# Reading a minibinder's interface on a tetratricopeptide repeat protein

The surface we are looking at runs across several helices and loops of a tetratricopeptide repeat protein from an unclassified Mesorhizobium. It mixes aliphatic and aromatic side chains with acidic and basic ones, and a 92-residue minibinder lies across it.

Here is the target: MTIGDYDGAIADYDKAIGLSPGVAKMRVDRGIVWMAKGDAKRAPADFDMAIQIDRNSPGGYFGRGLVQARAGDHDGAIANFNHAIKLYPNYADAYTFRGRSWEAKGNHKRAEADRKRALSLGAN

And here is our starting binder: SEEEARRAREAVLRMLAEVQEEFLSRVPRSDALIHTLFRGFLRATREARTPEEVVEVGRAAIRELRRVFREWEDVARVIDEFERRVEELARQ

Modelled complex:
């Protein structure tokens, strides 16, 4: 049994989405909760739907990148993190996780550059 | 005793509020996940019946935070300090 209120949060998002299905952020947020639960199918489905609702939503691309990185697809993850950063250049988490994907690929120079950028943005 | 349990619950609830605020400050774009986790932690703490159960809830919260936020270095020290406080409580 997990101690976090994942099922309660999922139920709340299900209700909110039913009332306002065109809000991409609700799907991004639910997808992140599904990722925390380890649901390999529901998380990416929510991120994909968020992008379909709003193709300019950096959270949807970031979430898709997280799913890909966890699956070991660092090239795909970096492409999605790049898209999130293009849409929101001050997206500290996107730099953090892109840096981790660069590190996993052995590109320590790019990983360090991303770490520094994320730090400068989080220091605000 | 009931008084010891009440005192332990109050201590851990205060710790959780402080830790939650640190997480919201350091990882603000994960607010939905932070609220999800801490809602569960607070509920489990309130339901604990003995001081030992309260400490175990604190330990479970620490394990979950480490699992979920393993990749966020910014909160590692916050979790470590939370663990120190829970283990100090366990020795009372």
């Amino acid at each position: 049994m997990t101690i976090g209120d994942y099922d309660g949060a999922i139920a709340d998002y299900d209700k909110a989405i039913g009332l306002s299905p065109g809000v991409a952020k609700m799907r991004v947020d639910r997808g992140i909760v599904w990722m925390a639960k380890g649901d390999a199918k529901r998380a990416p489905a929510d991120f994909d739907m968020a992008i379909q609702i709003d193709r300019n939503s950096p959270g949807g691309y970031f979430g898709r990148g997280l799913v890909q990185a966890r699956a070991g697809d660092h090239d795909g993850a970096i492409a999605n993190f790049n898209h999130a950063i293009k849409l929101y250049p001050n997206y500290a988490d996107a730099y953090t996780f892109r840096g981790r994907s660069w590190e996993a690929k052995g590109n320590h120079k790019r990983a360090e550059a991303d770490r520094k950028r994320a730090l400068s943005l989080g220091a605000n | 005793s009931e008084e010891e349990a009440r005192r332990a619950r109050e201590a851990v609830l205060r710790m959780l509020a402080e830790v939650q605020e640190e997480f919201l400050s350091r990882v603000p774009r994960s607010d939905a996940l932070i609220h999800t986790l801490f809602r569960g932690f607070l509920r489990a703490t309130r339901e604990a019946r003995t001081p030992e159960e309260v400490v175990e809830v604190g330990r479970a919260a620490i394990r979950e935070l480490r699992r979920v936020f393993r990749e966020w270095e910014d909160v590692a020290r916050v979790i470590d300090e939370f663990e120190r406080r829970v283990e100090e409580l366990a020795r009372q």

Every structure and binding effect we discuss, however plausible, is a prediction that has not been measured. Each candidate makes several replacements in the incumbent, our best design so far. Replacements always refer to the binder.

## Helix 2 and the loops on either side

We begin with L37->F/R43->K/W72->F: a far worse binder, by prediction. In the incumbent, L37 rests against target Y6, R43 forms a salt bridge with target D5, and W72 lies on target F97 while hydrogen-bonding to target D93. These look like conservative changes, yet the model can no longer place the binder reliably, and we cannot tell which is responsible.

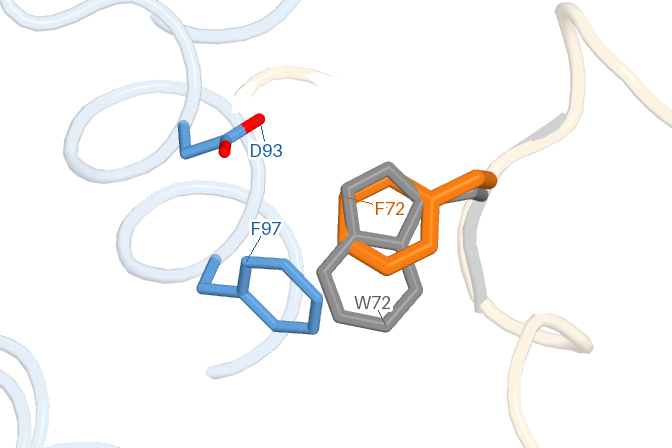
W72->F near target D93 and F97, overlaid on the earlier pose, with the old side chain gray, the new one orange and the target's residues blue. In every panel, a dashed line is a polar contact in that particular model; some don't hold up in repeat predictions, and the text doesn't count them.

For A32->V/A44->G/A61->L/E73->Q, the computed binding is much looser than the incumbent's, and no dependable arrangement emerges. Binder A32 sits against target D29, while binder A44 and, more faintly, A61 meet target I3. Larger side chains may crowd these spots, and glycine may loosen the helix. Glutamine also gives up the charge that pairs binder E73 with target R100.

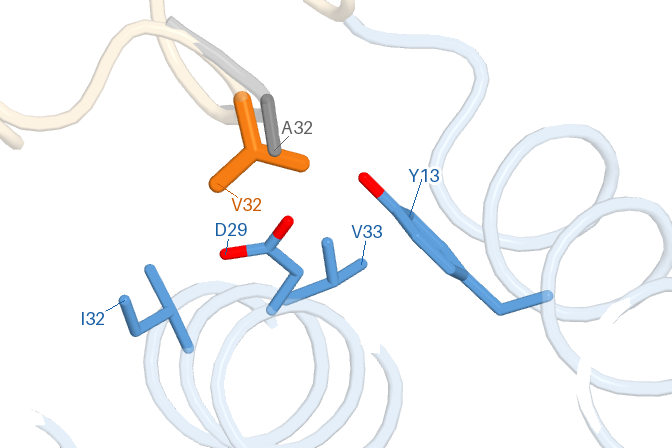
A32->V beside target Y13, D29, I32 and V33.

With L37->Y/F41->A in place, the binder is predicted to underperform the incumbent badly. Binder L37 and F41 cover target Y6 and I3, respectively. One side chain grows and turns more polar while the other loses its ring, which plausibly spoils the hydrophobic fit. The binder's position becomes uncertain.

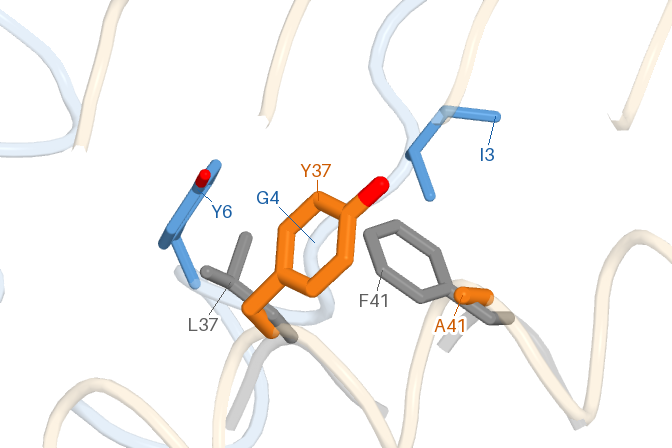
L37->Y/F41->A with target I3, G4 and Y6.

Given R29->E/E71->D/W72->Y/D74->Q, the model expects improved binding. Binder E29 keeps the arginine's contact with target Y91 but leaves Y88, and brings a like charge near target D93. Binder D71 forms a salt bridge to target R100, which binder E73 relinquishes. Binder Y72 touches target F97 and D93 without tryptophan's hydrogen bond, and Q74 grazes target L119.

Nearby, binder S30 now hydrogen-bonds to target D93, and binder D31 pairs with target K25, though it also approaches the acidic target D29. The new polar pairings may outweigh the repulsions, but no single replacement can take the credit. All four carry forward in the new incumbent.

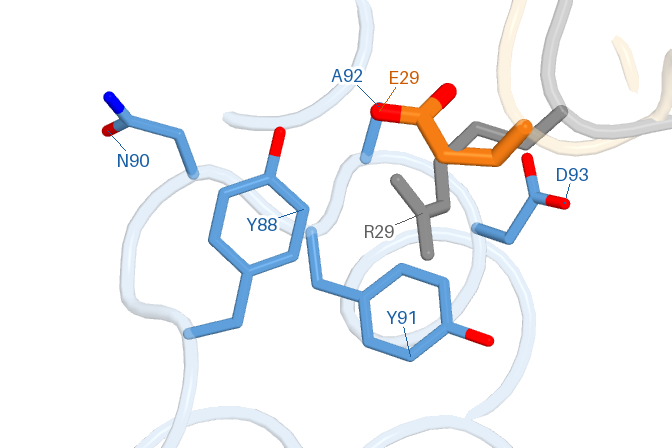
R29->E among target Y88, N90, Y91, A92 and D93.

F41->I/R43->Y may, the model suggests, leave the binder far less potent at binding the target. Isoleucine is still hydrophobic, but presents a branched shape to target I3 where there was a flat ring. Tyrosine cannot reproduce the arginine's salt bridge to target D5. Either could explain why no trustworthy complex appears.

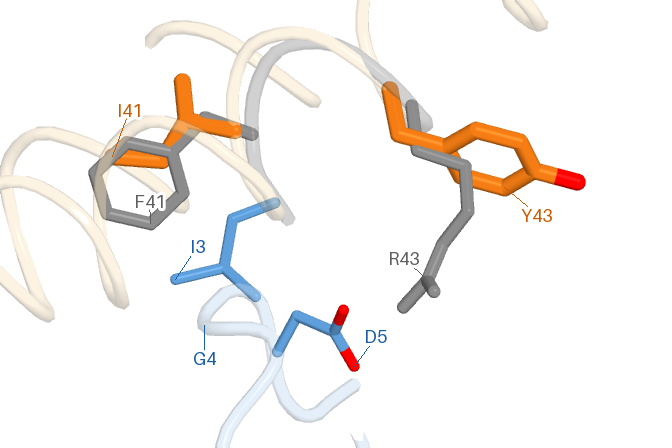
F41->I/R43->Y near target I3, G4 and D5.

Next, L37->F/R43->K/E73->P: a much worse predicted binder, with its placement unresolved. Proline removes the salt bridge that binder E73 now makes with target R115, and constrains the loop. Notice that L37->F/R43->K also appears in our first candidate. That casts suspicion on the pair, over target Y6 and D5, without separating its members.

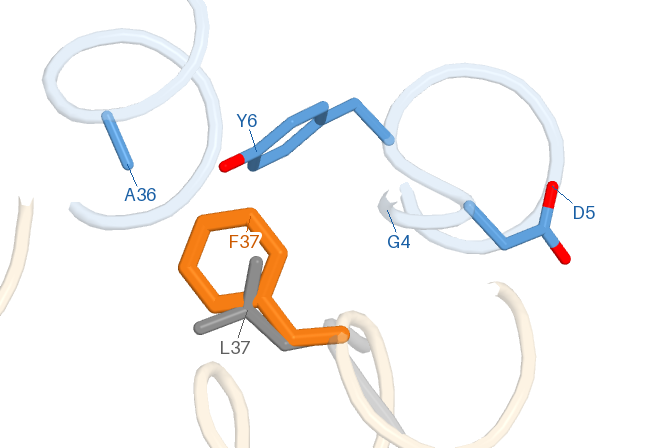
L37->F overlaid on the earlier pose, with target G4, D5, Y6 and A36.

## The aromatic contact and the charged side chains

For A17->D/Y72->S/E87->D, predicted binding is looser than the incumbent's. Binder positions 17 and 87 make no lasting target contact before or after. Serine at 72 loses the tyrosine's contacts with target D93 and F97, so the missing ring is the likeliest cause. New hydrogen bonds, from binder E29 to the backbone of target D93 and from the backbone of binder R70 to target R100, apparently do not compensate.

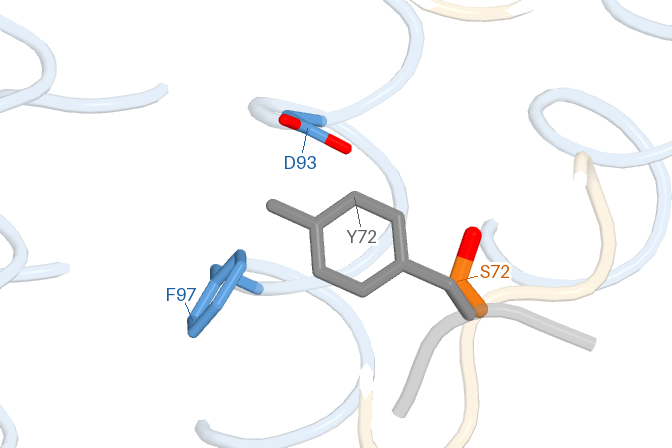
Y72->S with target D93 and F97.

With R39->E/F41->R in place, the binder falls far behind the incumbent in the prediction, and finds no convincing seat. Binder R39 forms salt bridges with target D5 and D12 and hydrogen-bonds to the backbone of target G8. Glutamate would face those acids with their own charge, while arginine at 41 would put a charge beside the hydrophobic target I3.

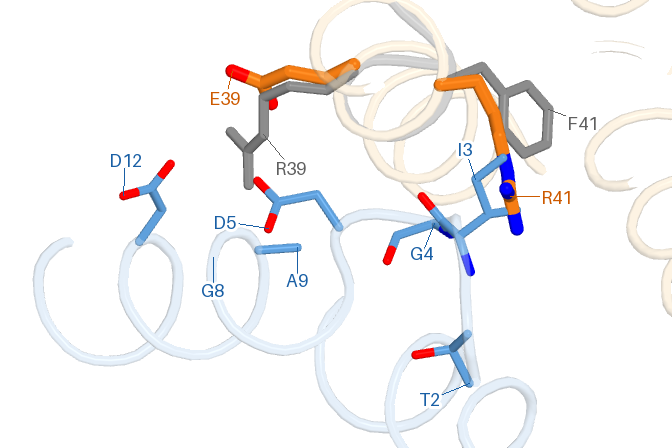
R39->E/F41->R overlaid on the earlier pose, near target I3, D5, G8 and D12.

Given E29->Q/L33->R/L37->K/R43->V, we expect sharply diminished binding. Glutamine removes a like charge near target D93, which sounds helpful. But the leucines covering target I32, A36 and Y6 become charged, and valine cannot pair with target D5. Burying charge is costly, which may be why the model settles on no clear binding mode.

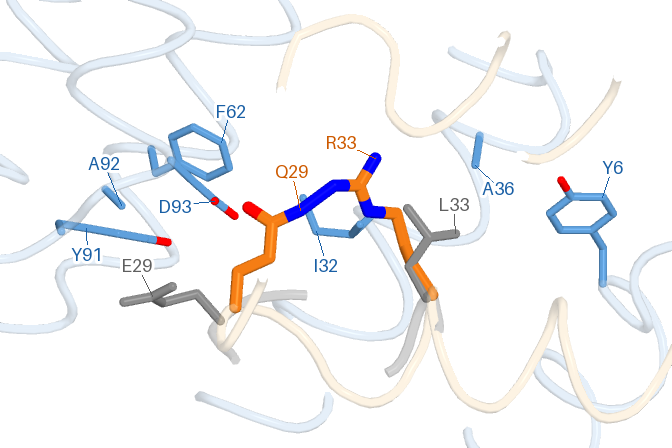
E29->Q/L33->R overlaid on the earlier pose, near target I32, A36, Y91 and D93.

## The rim and beyond

V27->L/F82->L may make the binder more potent at binding the target, according to the model. Binder residue 27 only brushes target D93, before and after, and residue 82 has no persistent target contact. Elsewhere, binder E29 gains contact with target Y88, Q74 settles against target L119, and binder R70 loses its unfavorable proximity to target R100. A small adjustment of the fold could be responsible. We keep both replacements.

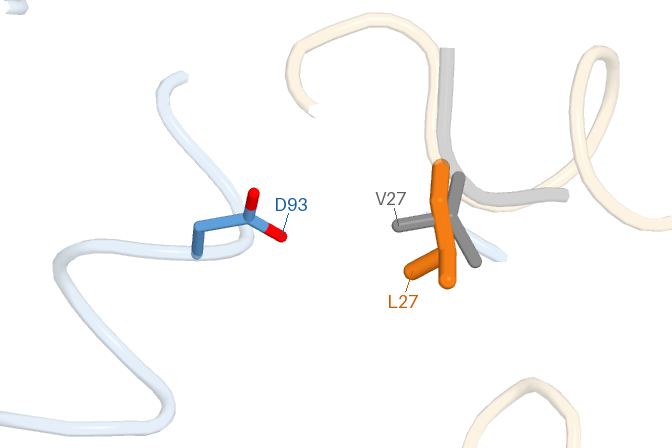
V27->L beside target D93.

Now E21->R/T50->S/Q92->S: a better binder, as computed. None of these positions holds a lasting contact with the target in either design, so the contacts do not explain the gain. This candidate becomes the incumbent.

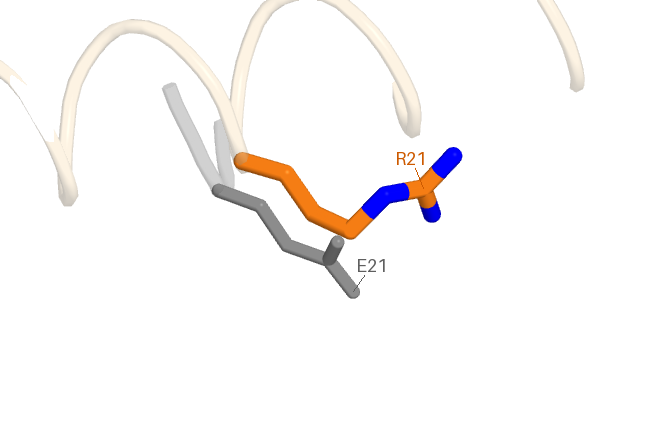
E21->R, with no target residue close enough to be drawn.

## Across helices 2 and 3 and their loops

For L27->A/L37->V/F41->Y/E73->R, the model puts binding looser than the incumbent's. Alanine loses the faint touch on target D93. Valine only skims target Y6, and tyrosine only skims target I3, which gains contact with binder A61 but loses binder E64. Arginine at 73 turns the salt bridge with target R115 into a meeting of like charges and leaves target L119. Thinner packing and repulsion probably both contribute.

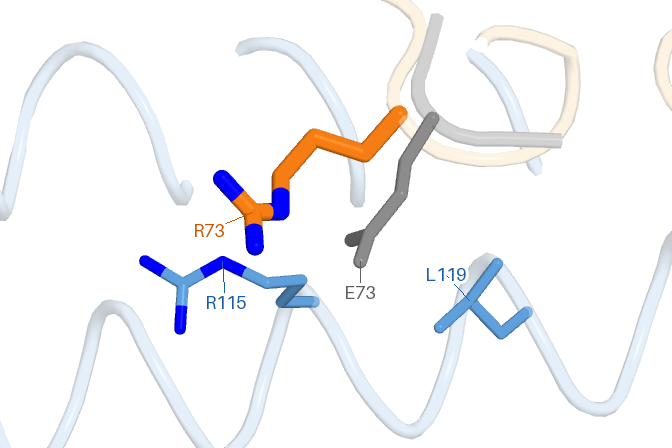
E73->R with target R115 and L119.

With L27->F/G40->Y/R70->Q/Y72->L in place, the binder is expected to underperform the incumbent by a wide margin. Binder G40 lies just over target I3, G4 and D5, where a tyrosine may not fit. Leucine at 72 removes the ring lying on target F97, while binder positions 27 and 70 have only glancing contacts to lose. The model cannot position this candidate with any assurance.

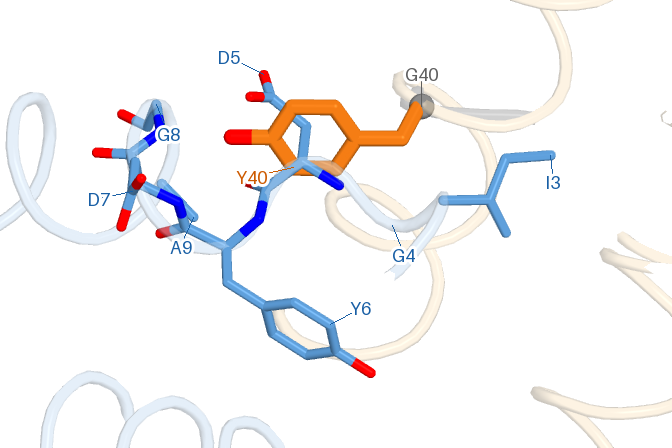
G40->Y overlaid on the earlier pose, beside the target stretch from I3 to A9.

Given L27->M/A32->G/F41->Y/D71->P, the model expects diminished binding. Proline still touches target F97 and R100 but cannot form the aspartate's salt bridge, and glycine withdraws most of the contact with target D29. Those losses seem the likeliest causes. Methionine still grazes target D93, and tyrosine here keeps contact with target I3, although binder E64 loses it. Added contacts with target G4, V33 and G122 do not tip the balance.

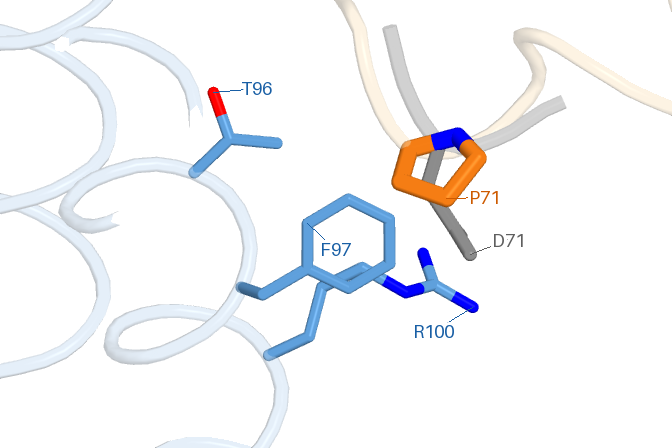
D71->P with target T96, F97 and R100.

R43->S/A60->H/R67->F/Y72->H may leave the binder far less potent, in a prediction that docks it differently. Binder R43 loses its salt bridge to target D5, and binder R67 its hydrogen bonds to target Y6 and the backbone of target A36. In the new arrangement, binder S43 bonds to target K37, H60 bonds to the target backbone around A36, and F67 lies against target R70 and F97. Binder H72 leaves target F97 and just reaches T96. The lost polar contacts may help fix the incumbent's orientation.

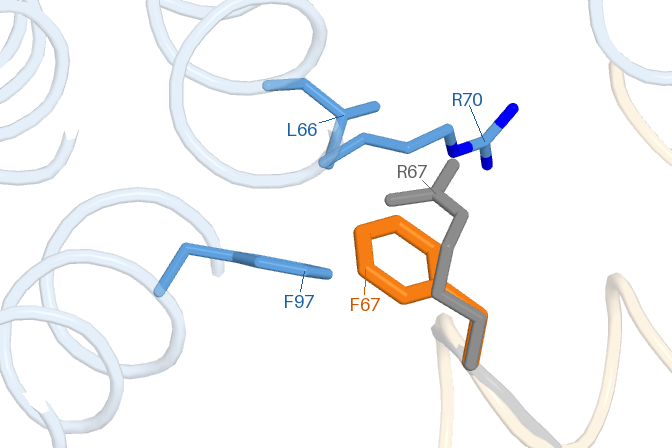
R67->F with target L66, R70 and F97, the old binder overlaid on the new pose.

Then E29->K/L33->K/F41->L/A61->Y: a far worse binder in the calculation, with no reliable docking. Lysine at 29 might suit target D93, but lysine at 33 brings charge to the nonpolar target I32 and A36. Around target I3, leucine replaces a ring and tyrosine adds bulk where alanine only just touched. Any benefit at 29 is hidden by the rest.

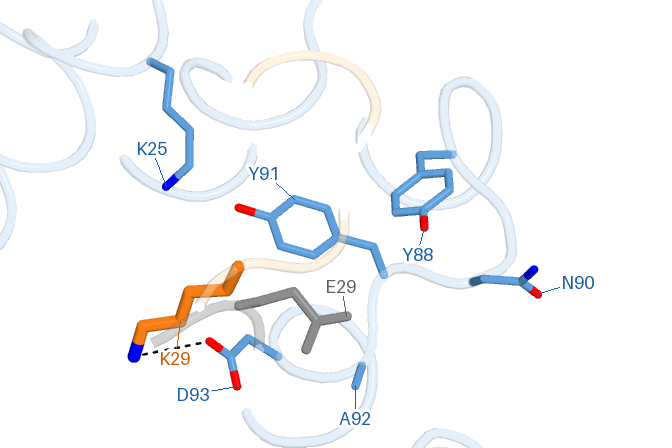
E29->K among target K25, Y88, Y91 and D93.

For A32->M/L33->I/T36->I/R67->Y, computed binding is much looser than the incumbent's. Methionine spreads across target Y13, D29, I32 and V33, and binder I33 shifts from target I32 to V33. Binder I36 preserves the threonine's contacts, including the backbone hydrogen bond to target D5. But tyrosine at 67 loses the hydrogen bonds to target Y6 and A36. Binder E29 gains bonds to the target backbone, while binder S30 and D31 lose their partners, target D93 and K25. The added hydrophobic contact apparently cannot make up for these polar losses.

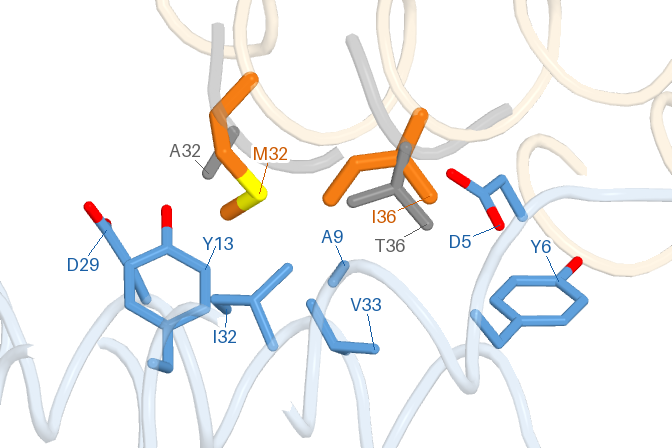
T36->I/A32->M with target D5, Y6, A9, Y13, D29, I32 and V33.

## What this surface asks of a binder

Our best design carries E21->R/V27->L/R29->E/T50->S/E71->D/W72->Y/D74->Q/F82->L/Q92->S. It is predicted to bind far better than the start, and its interface is modelled with confidence.

Here is its sequence: SEEEARRAREAVLRMLAEVQREFLSRLPESDALIHTLFRGFLRATREARSPEEVVEVGRAAIRELRRVFRDYEQVARVIDELERRVEELARS

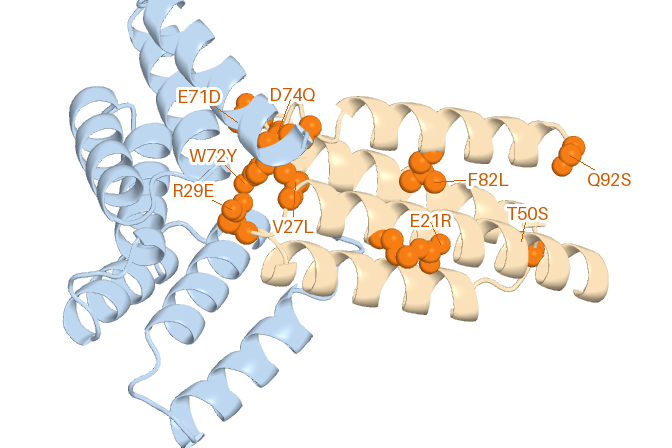
The whole final complex, with the target pale blue, the binder pale orange and side chains that differ from the start as orange spheres.

Because replacements always come in groups, what we learn about each position is an inference. On the binder's helix 2, the predictions favor leucines at 33 and 37 over target I32, A36 and Y6, and phenylalanine at 41 over target I3. They favor small residues at 32, 40 and 44, with T36 close to the backbone of target D5. Binder arginines 39 and 43 meet the acidic patch of target D5 and D12, while binder E64 and R67 hydrogen-bond to target Y6.

Around the loops, the predictions favor binder S30 and D31 facing target D93 and K25, tyrosine at 72 against target F97, and acids at 71 and 73 opposite target R100 and R115. They argue against putting charge on the hydrophobic patches, crowding the close approaches near target I3, setting like charges where salt bridges stand, and giving up the binder's arginines at 39, 43 and 67.